The starting design is an antibody Fv placed against the N-terminal domain of a bacterial glycoside hydrolase family 13 protein. Every structure and outcome described here is a computed prediction, with no binding measured.

Target: MSSNVTIGSSAPLGATVQPSGVNFSVYSKNVSLVELLLFDSEDDIKPARVIALDAQKNRTYHYWHVLVPGLEPGQLYGFRATGEFNPKQGLRGRRAAVRPG

Starting design: VH: QVQLVQSGAEVKKPGASVKVSCKASGYTFTGFSISWVRQAPGQGIEWMGWINAGDGNTNYAQKVQGRVTMTTDRSTSTAYMDLRSLRSDDTAVYYCARQKIILPGDYSDGDPFGVWGQGTTVTVSS VL: DVVMTQSPLSLPVTLGQPASISCRSSQSLLNIYGYTNLNWFQQRPGQSPRRLIYKVSNRDSGVPDRFSGSGSGTDFTLKISRVEAEDVGFYYCMQATLGQYTFGGGTKVEIK

Here is the predicted structure of the unmutated complex.
Amino acid sequence: MSSNVTIGSSAPLGATVQPSGVNFSVYSKNVSLVELLLFDSEDDIKPARVIALDAQKNRTYHYWHVLVPGLEPGQLYGFRATGEFNPKQGLRGRRAAVRPG
Amino acid sequence: QVQLVQSGAEVKKPGASVKVSCKASGYTFTGFSISWVRQAPGQGIEWMGWINAGDGNTNYAQKVQGRVTMTTDRSTSTAYMDLRSLRSDDTAVYYCARQKIILPGDYSDGDPFGVWGQGTTVTVSS
Amino acid sequence: DVVMTQSPLSLPVTLGQPASISCRSSQSLLNIYGYTNLNWFQQRPGQSPRRLIYKVSNRDSGVPDRFSGSGSGTDFTLKISRVEAEDVGFYYCMQATLGQYTFGGGTKVEIK
């Protein structure tokens, strides 16, 4: 069963509030895996949720994207990526909060 | 406020069907799933299944597979649970509860059943 | 299928004393990212269940700090540090990590 609504859109970049959730898009080149990290608190080291994006369904060119239902403005998030030739994971940017519209 | 309000009590004979409704308010209905559970008199809680209000996908518990159909009506923000071929041991209080939508690749989903409906008593007797 | 076993089935307590409820799963509830979706629910007489604890140890909004959850793998515990009259009722653990959702059989807490 396909759920195309959760694939999201490659634009705009960052976090975009939509009626049923938040769309995320991040540019990342030369990687085999991108993970969306969701946090409950700015002080948390371990994310509360980790959502691994599918390279075939959740990627357009070098933009990795997903629509996460049920999220609201203020949700803390970040991204983590694994290089194609380097198995170590790397964080992409600082944690951010989903901004109101 | 986030609320789930269920339909009223039902009395049914064996072999009949029952359809319980669960109207959601205070949040974006299509952003969540609705689970159904039941509790027979004096007994524990049994999970029956969930429906994803965003895409209509369902996951039914093995015990009720084949006898249950869960649906939603997005225009009224209402979930339905239809249980067929009723038996006396289907007598229970039926609850709906909200949970997050499970995504592919999401191995950490841990927030089910934060909001519950008030319950619907279904009595099956001859 | 995952089986969730609670003990004790009945727990008479004296007001102001601690209470402890055990929940054991037939297989580990730890997923590949190190998360465990083990939850605790309270059902007061005549009411709908209410979530107390999610993901082993996180108290839900509005839950008093006398409730705490702990455990890992297959063994989990709900503790009430000082039982109050409003705490009487049934308590259920529930796993949501392994596909189908499974409740424990319940523990009745009552004042002796």
């Amino acid at each position: 069963m396909s759920s195309n609504v959760t694939i999201g859109s490659s634009a705009p970049l960052g976090a975009t509030v939509q009626p049923s959730g938040v769309n995320f898009s991040v540019y990342s080149k030369n990687v085999s895996l991108v993970e969306l990290l969701l946090f409950d608190s700015e002080d948390d080291i371990k994310p509360a949720r980790v959502i691994a994006l599918d390279a075939q369904k959740n990627r357009t060119y070098h933009y990795w994207h997903v629509l996460v239902p049920g999220l609201e403005p203020g949700q803390l998030y970040g991204f983590r990526a694994t290089g194609e030739f380097n198995p170590k994971q790397g964080l992409r940017g600082r944690r951010a909060a989903v901004r109101p519209g | 406020q986030v609320q789930l309000v269920q339909s009223g009590a039902e009395v049914k004979k064996p072999g009949a069907s029952v359809k319980v409704s669960c109207k959601a308010s205070g949040y974006t209905f299509t952003g969540f799933s609705i689970s159904w559970v039941r509790q027979a008199p004096g007994q524990g809680i049994e999970w029956m299944g969930w429906i994803n209000a965003g895409d209509g996908n369902t996951n039914y518990a093995q015990k009720v597979q084949g006898r249950v159909t869960m649906t939603t009506d997005r225009s009224t923000s209402t979930a339905y649970m239809d249980l067929r071929s009723l038996r006396s041991d289907d007598t229970a209080v039926y609850y709906c509860a909200r949970q997050k939508i499970i995504l592919p690749g999401d191995y950490s989903d841990g927030d089910p059943f934060g909001v519950w409906g008030q319950g619907t008593t279904v009595t099956v007797s001859s | 299928d995952v089986v969730m076993t609670q003990s004790p089935l009945s727990l008479p307590v004296t007001l102001g004393q601690p209470a402890s409820i055990s929940c054991r799963s037939s297989q580990s509830l730890l997923n590949i990212y190190g998360y465990t979706n083990l939850n605790w629910f309270q059902q007061r007489p005549g009411q709908s269940p209410r979530r107390l604890i999610y993901k082993v140890s996180n108290r839900d909004s509005g839950v008093p700090d006398r409730f705490s959850g702990s455990g890992s793998g297959t063994d989990f515990t709900l503790k009430i540090s000082r039982v109050e009259a409003e705490d009487v009722g049934f308590y259920y653990c529930m796993q949501a990590t392994l596909g189908q959702y499974t409740f424990g059989g319940g523990t009745k807490v009552e004042i002796k």

Binder residues are marked VH or VL and numbered sequentially along each chain, without an antibody numbering scheme. Unmarked residues belong to the target.

CDR-H3 lies along the target strand running from A48 to A52. VH G105 makes a backbone hydrogen bond with A52, VH D106 forms a salt bridge with R49, and VH L103 rests against T6, V68 and P69. CDR-H1 meets the loops around S20 and G70, while CDR-L1 reaches E35 and the stretch from K46 to V50.

Trial 1 combines VH N57→M, VH D106→I and VL Y35→D, and ranks far lower than the starting design. No reliable pose emerges. In the parent, VH N57 in CDR-H2 touches M1, VH D106 pairs with R49, and VL Y35 covers K46 to A48 and V50. Isoleucine cannot form a salt bridge and aspartate cannot replace an aromatic surface, so either loss could contribute.

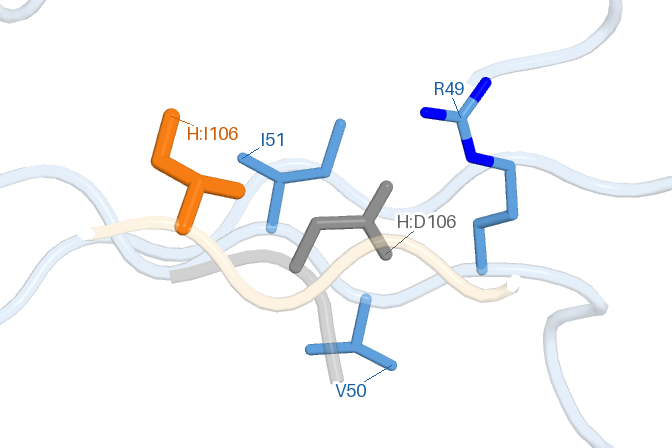
VH D106→I laid onto the parent's pose beside R49, V50 and I51, with the old side chain gray, the new one orange and target residues blue. The close-ups each come from a single predicted structure, whose polar contacts are dashed; the text counts only contacts that most of the models share.

Trial 2 makes VH K100→R, and predicted affinity rises. This CDR-H3 position stays positively charged and close to R49, but the arginine also lies against it. Flat guanidinium groups can stack despite their like charges, which may explain the gain. It comes even though hydrogen bonds from VH T28 to P19 and from VL G34 to K46 disappear. This variant becomes the parent.

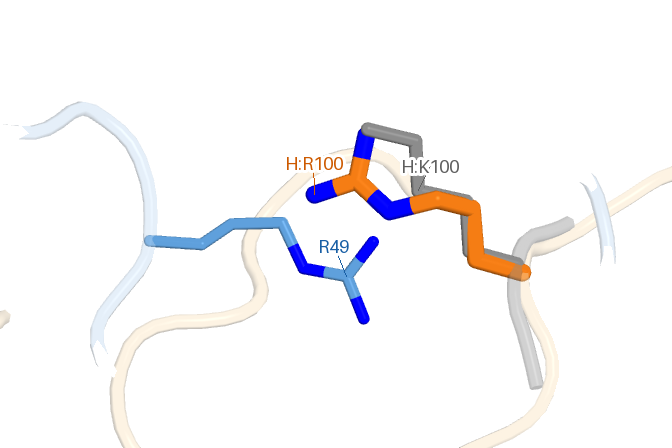
VH K100→R next to R49.

In trial 3, VH L103→Y with VH S108→W underperforms badly in silico. The parent's VH L103 fits against T6, I51, V68 and P69, while VH S108 touches R49 and hydrogen-bonds to the V50 backbone. The variant cannot be placed with confidence, perhaps because large rings crowd these CDR-H3 sites.

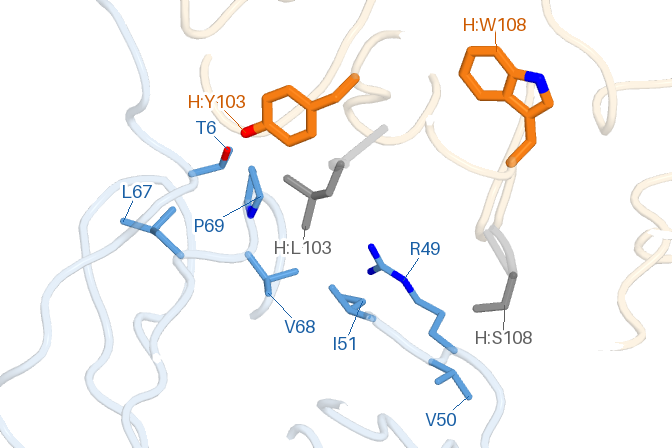
VH L103→Y and VH S108→W on the parent's pose, among T6, R49 to I51 and L67 to P69.

Trial 4 tests VH D106→M alone, and the design is far less likely to bind, by the model. Aspartate pairs with R49 and leans on I51, whereas methionine leaves no dependable pose. It could in principle cover I51, but it cannot balance the charge of R49, so the salt bridge appears to be what counts. That loss could also account for trial 1.

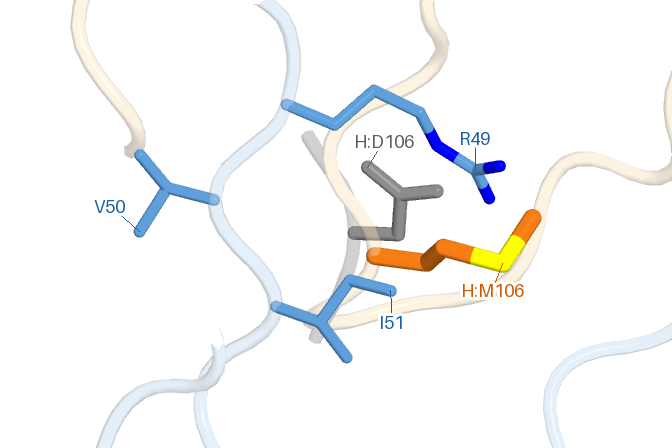
VH D106→M on the parent's pose, beside R49, V50 and I51.

Trial 5 pairs VH I101→R with VL Y33→K, and predicted affinity falls sharply. VH I101 in CDR-H3 gives P69 a nonpolar partner, and VL Y33 in CDR-L1 only grazes E35 and A52 in this parent. The variant finds no convincing placement. Lysine might seem a match for E35, but the pair trades ring and aliphatic surface for added positive charge around a site that already holds R49.

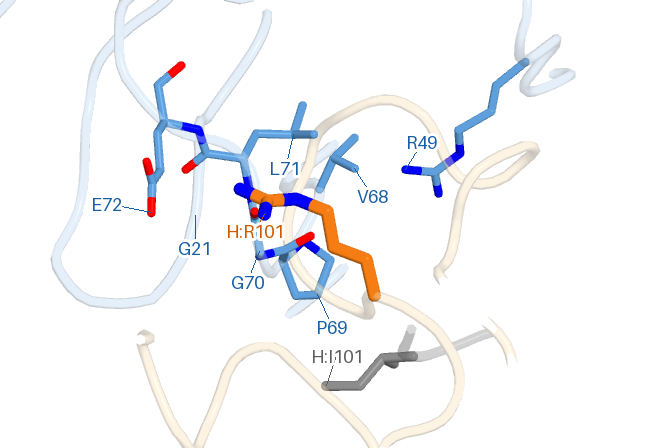
VH I101→R on the parent's pose, near R49 and V68 to E72.

Trial 6, VH S108→E with VL Y35→E, ranks far lower. The serine sits against R49 and the tyrosine against K46, so acids look plausible at both. However, each also hydrogen-bonds to the target backbone, at V50 and P47 respectively, and the variant's pose is unresolved. Glutamate cannot donate a hydrogen bond as a hydroxyl does, and it is costly to bury, which may outweigh any attraction.

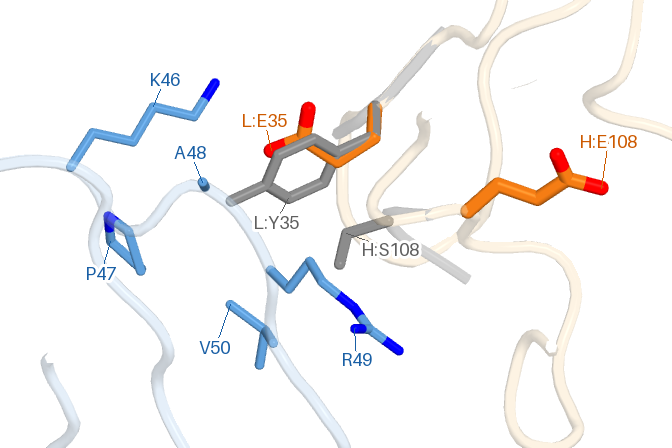
VL Y35→E and VH S108→E on the parent's pose, along K46 to V50.

Trial 7 introduces VH L103→I and VH D109→G, and outperforms the parent in silico. Isoleucine meets the same T6, I51, V68 and P69 as leucine, and VH position 109 has no lasting contact before or after. The contacts do not explain the gain, which could come from the branched side chain's fit or a more flexible CDR-H3. Both mutations carry forward.

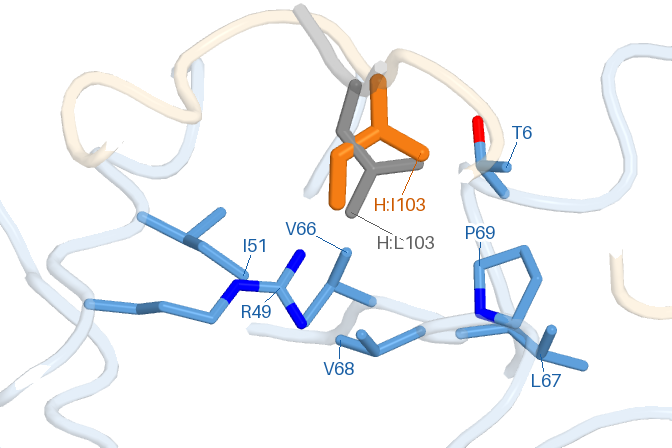
VH L103→I among T6, I51, V68, P69 and their neighbors.

With VH G31→S, VH I103→N and VH S108→R in trial 8, predicted affinity falls steeply. No pose is trustworthy. In the parent, VH G31 in CDR-H1 skims S20, P69 and G70, VH I103 covers its largely nonpolar patch, and VH S108 touches R49. A polar amide on that patch and another positive charge beside R49 are both plausible liabilities.

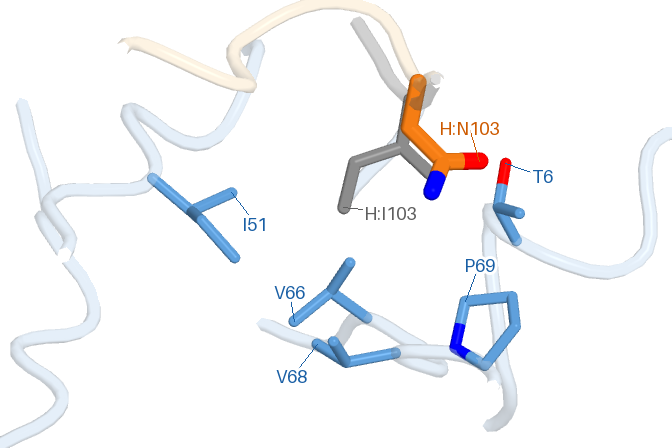
VH I103→N on the parent's pose, facing T6, I51, V66, V68 and P69.

Trial 9 combines VH F32→L and VH G105→R, and ranks lower. The arginine keeps the backbone hydrogen bond with A52, lies against that residue and adds a hydrogen bond to the L53 backbone. Meanwhile, leucine in CDR-H1 loses the phenylalanine's contact with G70, and VH Y107 leaves A52. The new interactions apparently do not make up for those lost.

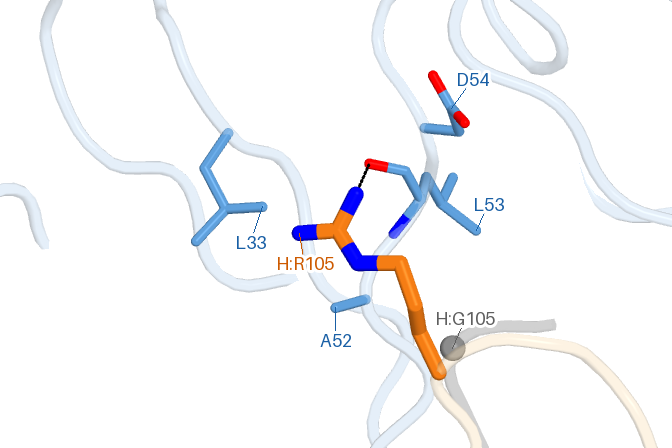
VH G105→R beside L33, A52, L53 and D54.

Trial 10 pairs VH F32→L with VL Y33→N, and underperforms by a wide margin in silico. Leucine again fails to reach G70, and asparagine gives up the tyrosine's light touch on A52. Both trials with VH L32 fare poorly, suggesting that a flat ring suits the exposed backbone of G70, although that mutation is never tested alone.

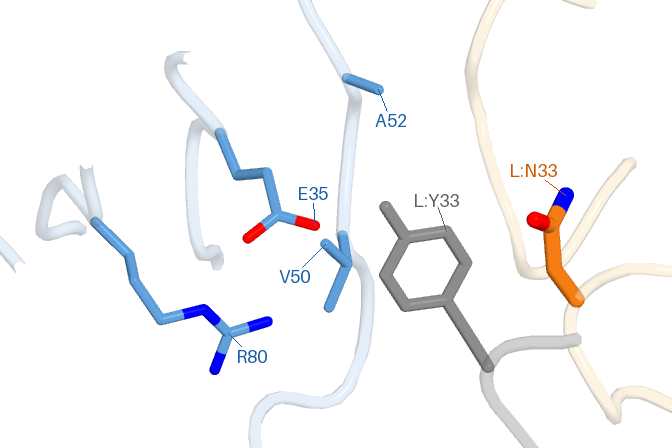
VL Y33→N near E35, V50, A52 and R80.

Trial 11 brings VH R100→P, VH S108→G and VL Q100→P, and the variant is less likely to bind, by the model. The Fv adopts a different pose. VH P100 only brushes A48 and R49, and VH G108 loses the serine's contact with R49. VL position 100, in CDR-L3, stays clear of the target. Losing the arginine contact may matter, as may the prolines' constraints on loop shape.

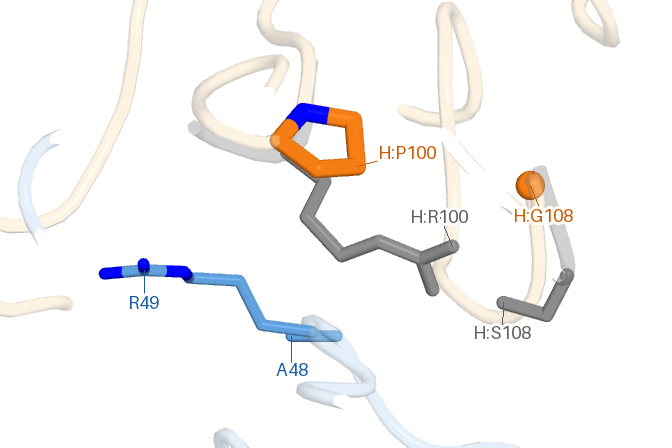
VH R100→P and VH S108→G near A48 and R49, with the old binder laid onto the new pose.

For trial 12, VH R100→V with VH G105→I, predicted affinity falls a long way. The variant has no well-defined pose. Valine is probably too short to lie along R49 as arginine does, and a β-branched residue may distort the loop where VH G105 bonds to the A52 backbone. Arginine preserves that bond in trial 9, so glycine is not strictly required for it.

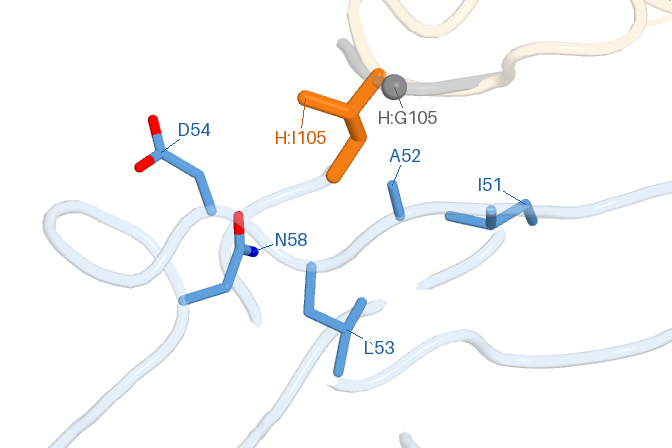
VH G105→I near I51 to D54 and N58.

Trial 13 makes VH G31→Y, VH D106→W and VL Y35→I, and ranks far lower. Once more, a design without the R49 salt bridge cannot be placed reliably. That loss may suffice, but the variant also puts a ring where glycine approaches G70 and removes the tyrosine that touches K46 and V50 and bonds to the P47 backbone.

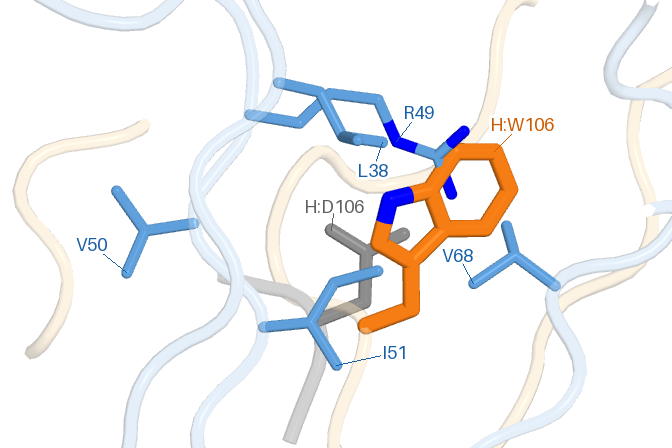
VH D106→W on the parent's pose, near L38, R49 to I51 and V68.

Trial 14 pairs VH I103→V with VL Y35→F, and predicted affinity rises. Valine keeps T6 and I51 but no longer reaches V68 or P69. Phenylalanine lacks the hydroxyl for the P47 bond and holds no persistent contact, and VH S108 comes away from R49. These losses do not explain the improvement, and neither mutation can be credited alone. Both enter the parent.

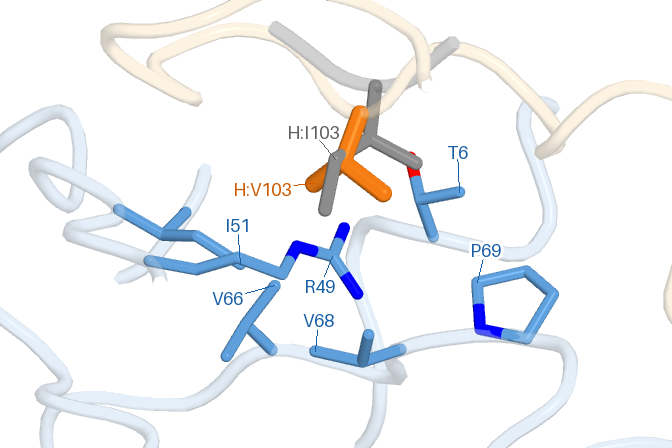
VH I103→V near T6, I51, V68 and P69.

Trial 15, VH V103→I with VH D111→G, underperforms heavily in silico. Isoleucine regains V68 and P69, but the pose shifts: VH G31 loses its backbone bond with G70, and VH Y107 loses its hydrogen bond to E35 and its contact with V50. VH position 111 stays off the target in both designs. Since an earlier parent accommodates VH I103, one inference is that VH D111 helps shape CDR-H3.

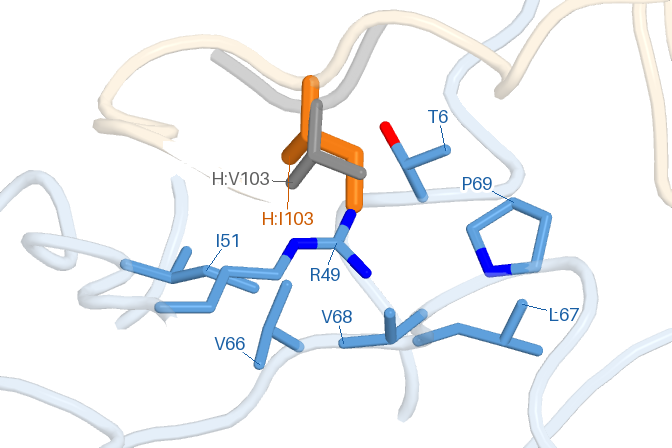
VH V103→I among T6, I51, V68, P69 and their neighbors.

Trial 16 combines VH D55→N, VH S108→G and VL N31→D, and ranks higher. The pose shifts, with VH N55 in CDR-H2 now grazing S2, S3 and V5, and VH G108 grazing A48 and R49. VL position 31 remains out of contact, but nearby VL Y33 takes over the E35 hydrogen bond and V50 contact from VH Y107. The gain may reflect this reseating, and no single mutation is isolated. All three are kept.

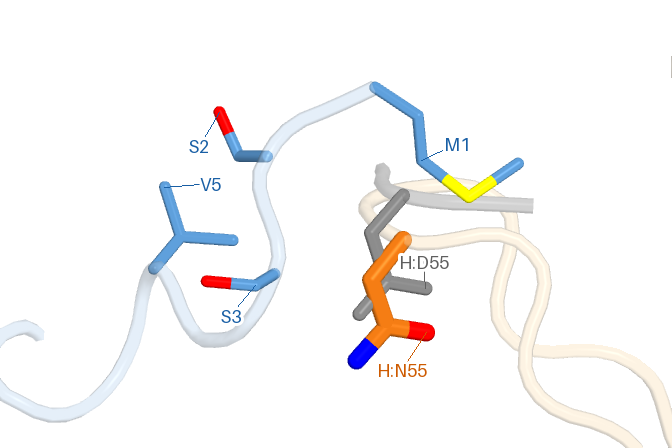
VH D55→N near M1, S2, S3 and V5.

The trial 16 design is the best overall, ranking far higher than the start, with a confidently predicted interface. It carries VH D55→N, K100→R, L103→V, S108→G and D109→G, plus VL N31→D and Y35→F.

Final design: VH: QVQLVQSGAEVKKPGASVKVSCKASGYTFTGFSISWVRQAPGQGIEWMGWINAGNGNTNYAQKVQGRVTMTTDRSTSTAYMDLRSLRSDDTAVYYCARQRIIVPGDYGGGDPFGVWGQGTTVTVSS VL: DVVMTQSPLSLPVTLGQPASISCRSSQSLLDIYGFTNLNWFQQRPGQSPRRLIYKVSNRDSGVPDRFSGSGSGTDFTLKISRVEAEDVGFYYCMQATLGQYTFGGGTKVEIK

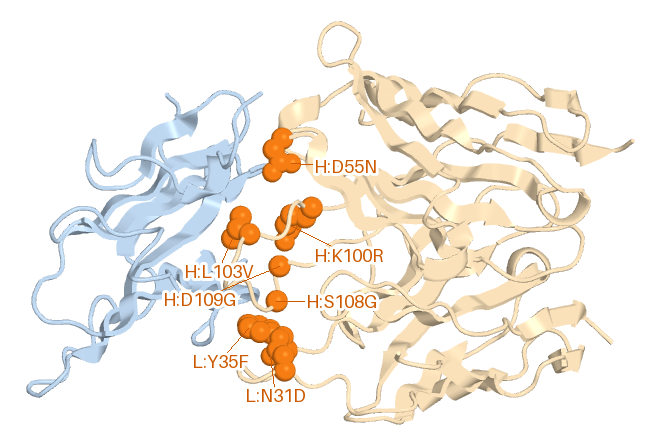
The final complex, with the target pale blue, the binder pale orange and side chains that differ from the start as orange spheres.

The predictions favor a binder that follows the A48 to A52 strand, with backbone hydrogen bonds from VH G105 to A52 and VH Y107 to V50. The clearest side-chain preferences, each tested alone, surround R49: aspartate at VH 106 for the salt bridge, and arginine over lysine at VH 100.

Evidence elsewhere comes from combined mutations. It favors aliphatic residues at VH 101, against P69, and at VH 103, against T6 and I51, along with a small residue at VH 108. Aromatic rings appear to suit the edges: VH F32 on G70, VL Y33 at E35 and V50, and VL F35, which covers P47 to V50 in the final pose.

The predictions argue most firmly against a hydrophobic residue at VH 106. More tentatively, they disfavor aromatic or polar residues at VH 103, large or charged ones at VH 108, acids at VL 35, and removal of VH D111.